The target is an ictacalcin-like protein from groupers (Epinephelini), one of a family of small calcium-binding proteins. The site of interest spans its middle helices, its last helix and the short tail beyond. The binder was a helical miniprotein of 87 residues.

Target sequence, possibly one domain of the protein: MSMTNLQGALGILVCTFNTYASKDGDNKSLTKAEAKELLQSELGELLGKADDQAAVDCIFKAMDENQDKTVNFEEFIIMFAHLAMVLHDLVTSS

Starting binder: SDYEKEEVLKIIRENIEEIKRLLREVPEDAKYVRYKLYESLDLAKELEKNISKYSEEELERVKFTLELIKVFLRIIKFFKAKAQQNN

Every structure and binding outcome here was computed, not measured in an experiment.

At the start, the binder's third helix, from F64 to A83, lay across the target, reaching from target C58 and K61 past L46 to L90 and V91. The binder's P27 to V33 stretch, a loop leading into its second helix, met target H82 to S94. Each round applied changes to the running best, initially this design, and was compared with it.

In round 1, binding under L68F+F79Y was predicted to be impaired. Both positions sat on the third helix. Binder L68 had touched target C58, whereas the bulkier phenylalanine met A62 instead. Y79 kept the old phenylalanine's contacts with target L46, L83, V86 and L87, but brought a hydroxyl among these nonpolar side chains. Either change could have been costly, and the starting design stayed.

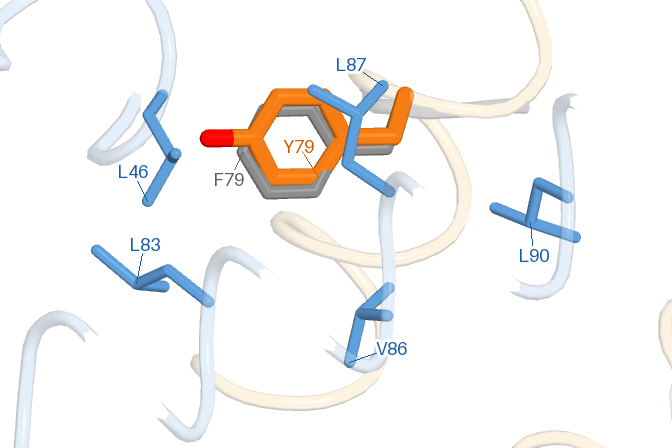
F79Y near target L46, L83, V86 and L87, with the old side chain gray, the new one orange and target residues blue. These views use one predicted model apiece and draw its polar contacts as dashes; the discussion ignores those that don't recur across predictions.

In round 2, Y32R+V33A yielded a far looser predicted binder. On the second helix, Y32 had hydrogen-bonded to target H82 and rested against M85, V86 and D89, while V33 met V86, D89 and L90. The variant could not be placed reliably on the target. Losing an aromatic ring and shrinking its neighbor plausibly removed too much packing surface.

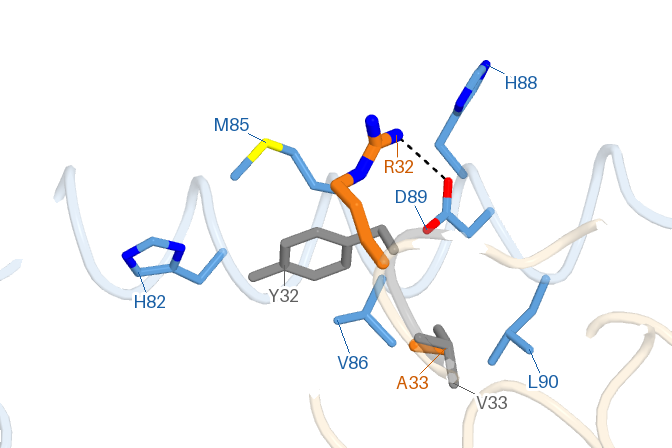
Y32R+V33A beside target H82, M85, V86, D89 and L90.

Round 3 brought R74H+A83H, and predicted binding stayed put. On the third helix, R74 had formed a salt bridge with target D52 and a hydrogen bond to the L47 backbone. H74 instead bonded to the backbone of target E45 and G48 and lay against L47 and G48. Binder A83 had touched target L90 and V91, but histidine only grazed V91, and binder F79 lost target L83. Gains and losses may have canceled. Neither change was kept.

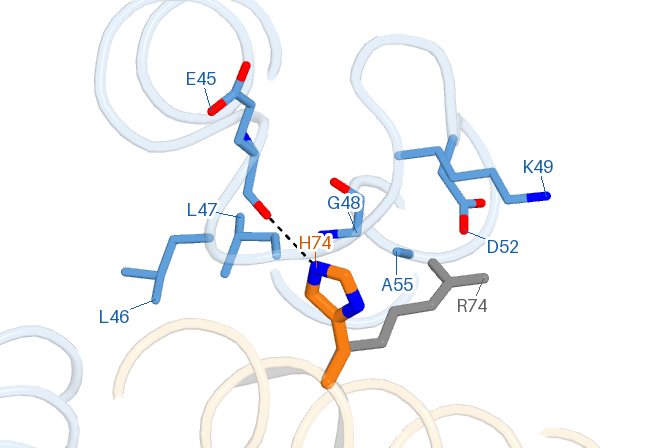
R74H among target E45, L47, G48 and D52.

In round 4, Y32H+E67V was computed to be detrimental. H32 retained target M85 and D89 but lost V86 and the hydrogen bond to H82. On the third helix, V67 removed a negative charge from near target D52 and added A55 to the contacts with A54 and C58, while binder K70 gained a salt bridge to D52. Since those shifts looked favorable, losing the tyrosine was the likelier problem.

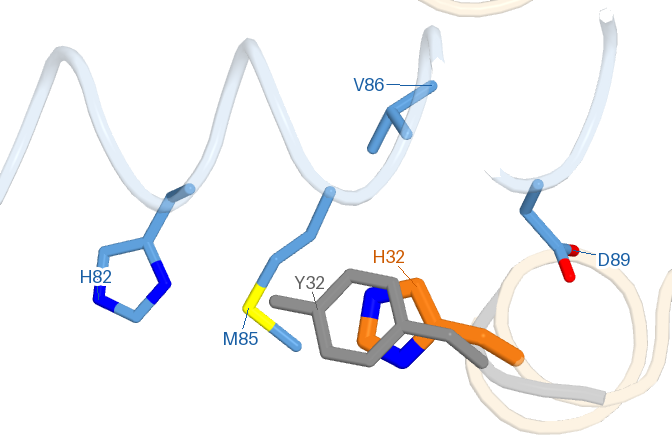
Y32H next to target H82, M85, V86 and D89.

In round 5, binding under E67F+L68K was predicted to be severely impaired, and no dependable bound arrangement emerged. Binder E67 had lain against target A54 and C58, and L68 against C58. A large ring might have crowded this patch, or lysine might have brought a charge where leucine offered nonpolar contact.

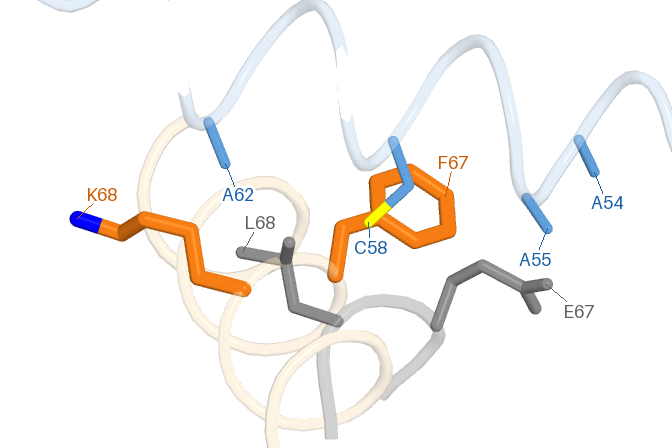
E67F+L68K near target A54, A55, C58 and A62.

In round 6, P27Y+A30H gave a looser binder in the model. Both changes lay in the loop. P27 had rested on target S93 and S94, but tyrosine made no stable contact. A30 had only brushed the target, whereas H30 pressed against D89 and L90 and hydrogen-bonded to the D89 backbone. These new contacts did not rescue the pair, perhaps because proline's rigid ring had helped shape the loop.

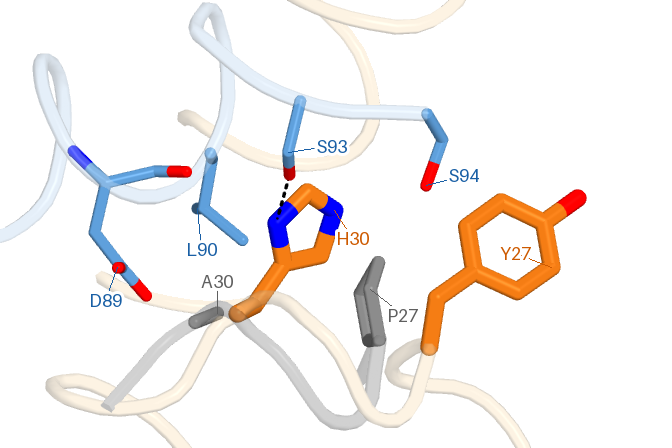
P27Y+A30H alongside target D89, L90, S93 and S94.

With R74Y+F78L in round 7, predicted binding went down sharply. The changes removed the arginine that reached target D52 and L47 and, a helical turn away, the ring that covered target E45 and L46. The variant's placement was too uncertain to read new contacts. Round 3 had tolerated losing the arginine, so tyrosine's bulk or the missing ring at 78 seemed a likelier cause.

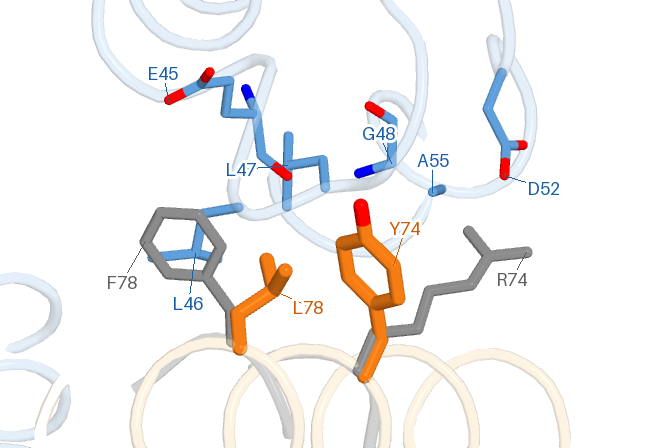
R74Y+F78L laid onto the earlier design's pose, near target E45, L46, L47 and D52.

In round 8, the computed verdict on E67I+R74H was beneficial. I67 packed against target A54, A55 and C58, replacing a glutamate that had sat near the like-charged D52. H74 again traded the salt bridge for backbone hydrogen bonds to target E45 and G48 and packing against L47 and G48. Binder V71 lost target A55. Relieved repulsion and better nonpolar cover could explain the gain, though neither change was tested alone. Both entered the running best.

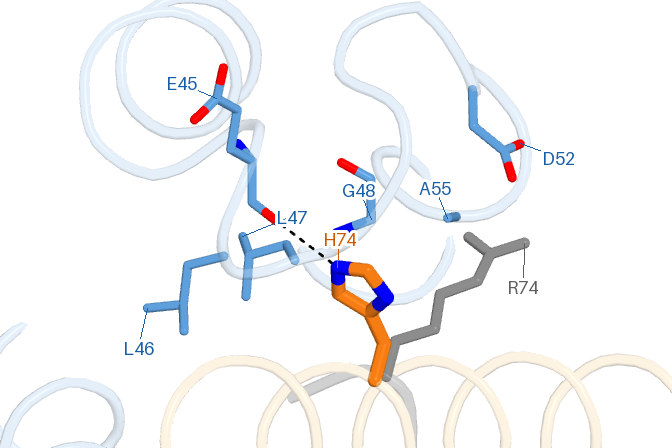
R74H beside target E45, L47, G48 and D52.

In round 9, D29E+I67M was predicted to impair binding. In the loop, D29 had hydrogen-bonded to target S94, including its backbone. The longer glutamate kept only the contact with S93, and binder P27 also lost S94. M67 touched the same target residues as isoleucine: A54, A55 and C58. The loosened hold on the tail was the more visible explanation, though methionine's flexibility may have contributed.

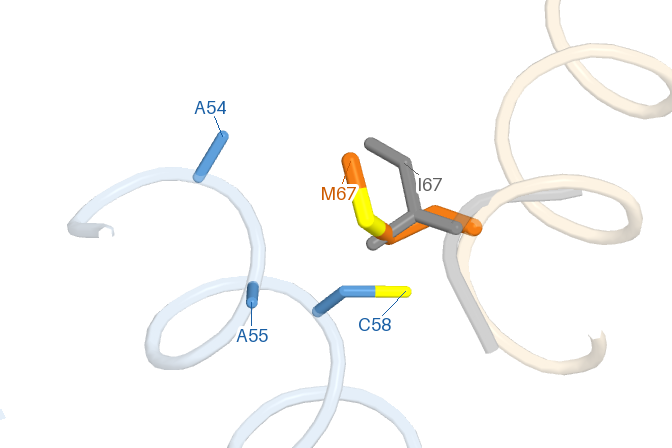
I67M against target A54, A55 and C58.

In round 10, F64H+A83H yielded a binder predicted to be about equivalent to the running best. Early in the third helix, F64 had touched target C58 and K61, while histidine kept only C58. At the far end, H83 held target V91 but lost L90. Both ends apparently tolerated some loss of packing. The running best did not change.

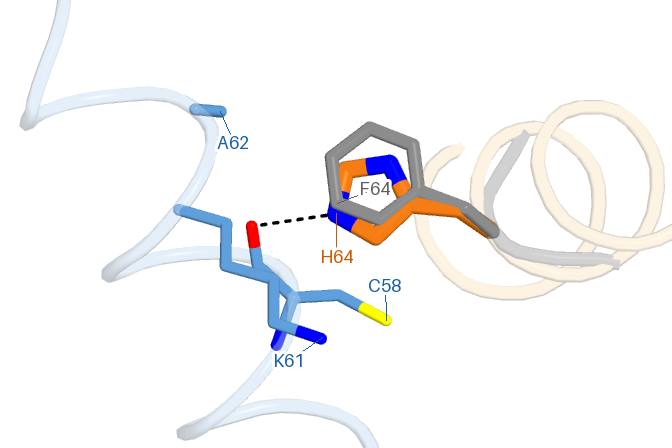
F64H near target C58, K61 and A62.

With F64E+A83V in round 11, predicted binding went up. E64 still touched target C58 and now formed a salt bridge with K61, against which the phenylalanine had only packed. V83 retained alanine's contacts with target L90 and V91 while offering more nonpolar surface. Each residue suited its surroundings, one by charge and the other by hydrophobicity, but their contributions could not be separated. Both were carried forward.

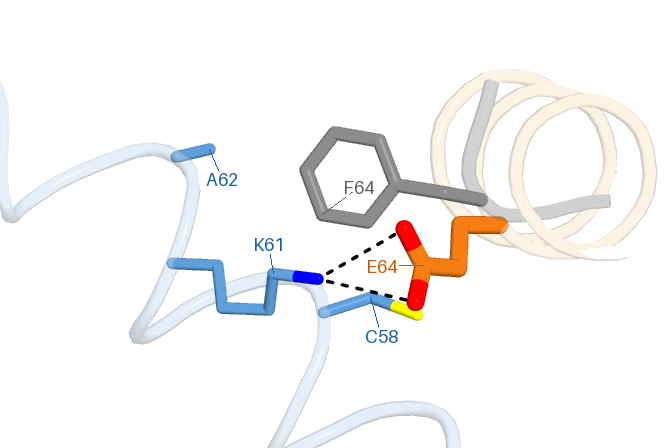
F64E with target C58, K61 and A62.

In round 12, F79E+K80D was computed to be detrimental. Binder F79 had nestled against target L46, V86 and L87, and glutamate lost V86 while placing a charge beside the leucines. Position 80 only skimmed target L90, whether lysine or aspartate. The cost of taking a carboxylate away from water at 79 was the more probable cause.

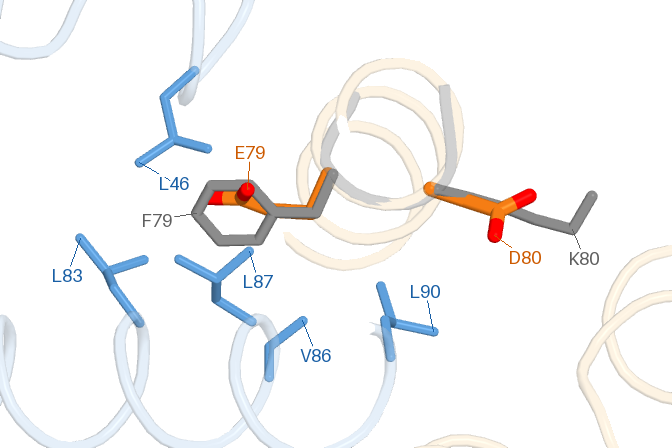
F79E+K80D near target L46, V86, L87 and L90.

In round 13, binding under A30V+V71S was predicted to be greatly impaired. V30 turned the loop's glancing contacts with target D89 and S93 into closer packing, but binder P27 lost target S94. Midway along the third helix, V71 had rested on target I59, whereas the small, polar serine scarcely reached I59 or A55. Lost nonpolar contact there, perhaps compounded by a disturbed loop, could account for the drop.

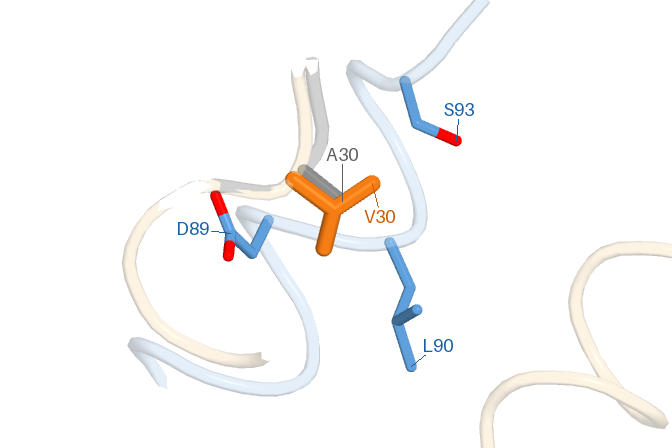
A30V beside target D89, L90 and S93.

In round 14, I75M+I76A produced a looser predicted binder. On the third helix, I75 had met target L46, L47 and L83. Methionine kept L46 and L83 but exchanged L47 for V86. Position 76 hardly touched target V86 and L90 before or after. Isoleucine's branched shape may have fitted better at 75, or alanine at 76 may have weakened the binder's own packing.

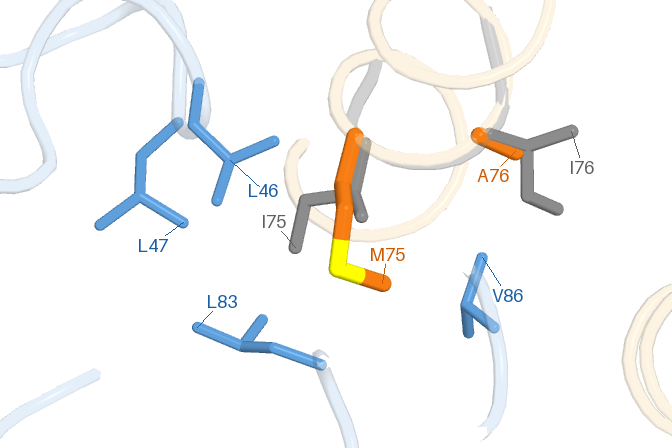
I75M+I76A near target L46, L47, L83 and V86.

Round 15 brought L68R+I75T, and predicted binding fell steeply. In the running best, L68 spanned target C58, I59 and A62, but arginine reached only C58. T75 kept target L46 and lost L47 and L83. Binder V71 picked up target L47 and binder F79 picked up target L83, without making good the loss. Putting polar side chains into both nonpolar patches was probably too costly.

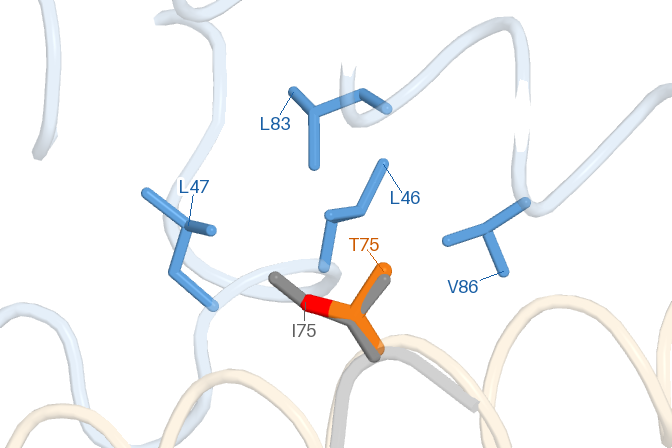
I75T among target L46, L47, L83 and V86.

In round 16, the modelled effect of I75L+F79W was detrimental. Like methionine, L75 exchanged target L47 for V86, and binder V71 took up L47. W79 met the same target L46, V86 and L87 as phenylalanine. The contacts did not clearly explain the decline. Both replacements were hydrophobic, which suggested that shape mattered here too.

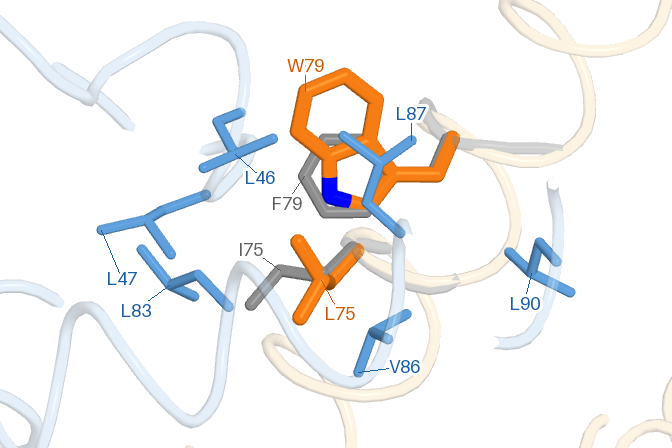
I75L+F79W facing target L46, L47, L83, V86 and L87.

In round 17, binding under E6K+F78Y was predicted to be preserved. Position 6, on the first helix, made no lasting target contact with either charge. Y78 covered target E45 and L46 as phenylalanine had, suggesting that this spot had room for a hydroxyl on the ring. The changes were not adopted.

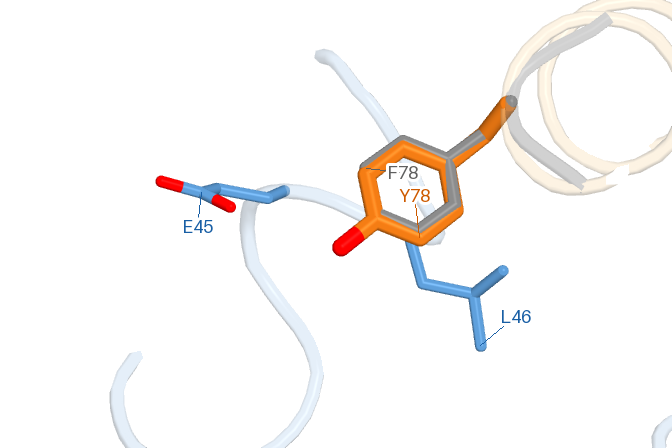
F78Y against target E45 and L46.

In round 18, P27W+L68Q yielded a much looser binder in the prediction. W27 kept target S93 and S94 and added L90, but binder D29 lost its hydrogen bonds to target S94, and binder K31 lost its backbone bond to target D89. Q68 held only target C58, giving up I59 and A62. The large ring may have displaced the loop while glutamine weakened the nonpolar packing on the third helix.

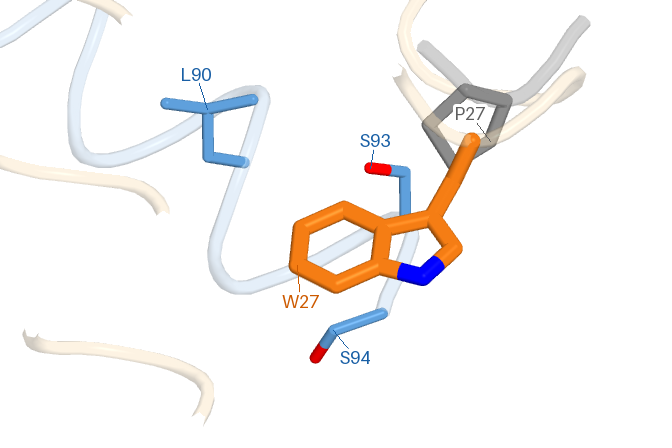
P27W near target L90, S93 and S94.

The best design overall was the one from round 11, carrying F64E+E67I+R74H+A83V. It was predicted to bind far better than the starting design, and its interface was modelled with confidence.

Final binder: SDYEKEEVLKIIRENIEEIKRLLREVPEDAKYVRYKLYESLDLAKELEKNISKYSEEELERVKETLILIKVFLHIIKFFKAKVQQNN

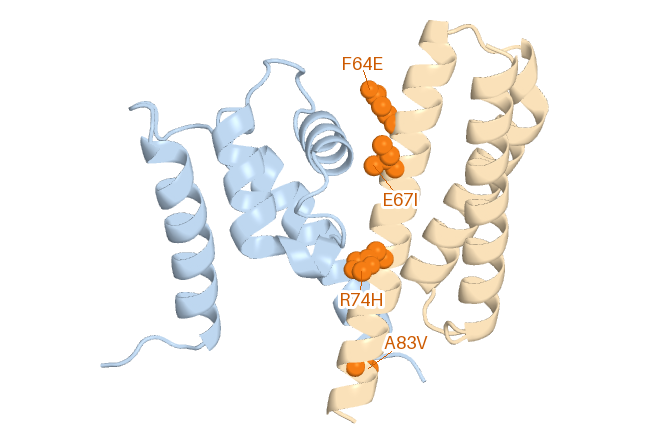
The whole final complex, with the target pale blue, the binder pale orange and the side chains that differ from the start as orange spheres.

The predictions favor a binder with a well-fitted nonpolar stripe along its third helix: I67 on target A54, A55 and C58, L68 on C58, I59 and A62, V71 on I59, I75 on L46, L47 and L83, F79 on L46, V86 and L87, and V83 on L90 and V91. Beside that stripe, they favor an acidic residue at binder 64 facing target K61, histidine at 74 against the backbone near target E45 and G48, and phenylalanine or tyrosine at 78. Along the target's last helix and tail, they favor keeping binder Y32 and V33 for packing, P27 in the loop, and the short D29 for hydrogen bonds to target S94.

The predictions argue against polar or charged side chains at binder 68, 71, 75 and 79, larger residues at 27 and 30, and probably an acid at 67 near target D52. Even nonpolar replacements at 68, 75 and 79 appeared only in variants that fared worse. Because all changes came in pairs, these preferences for single positions remain inferences.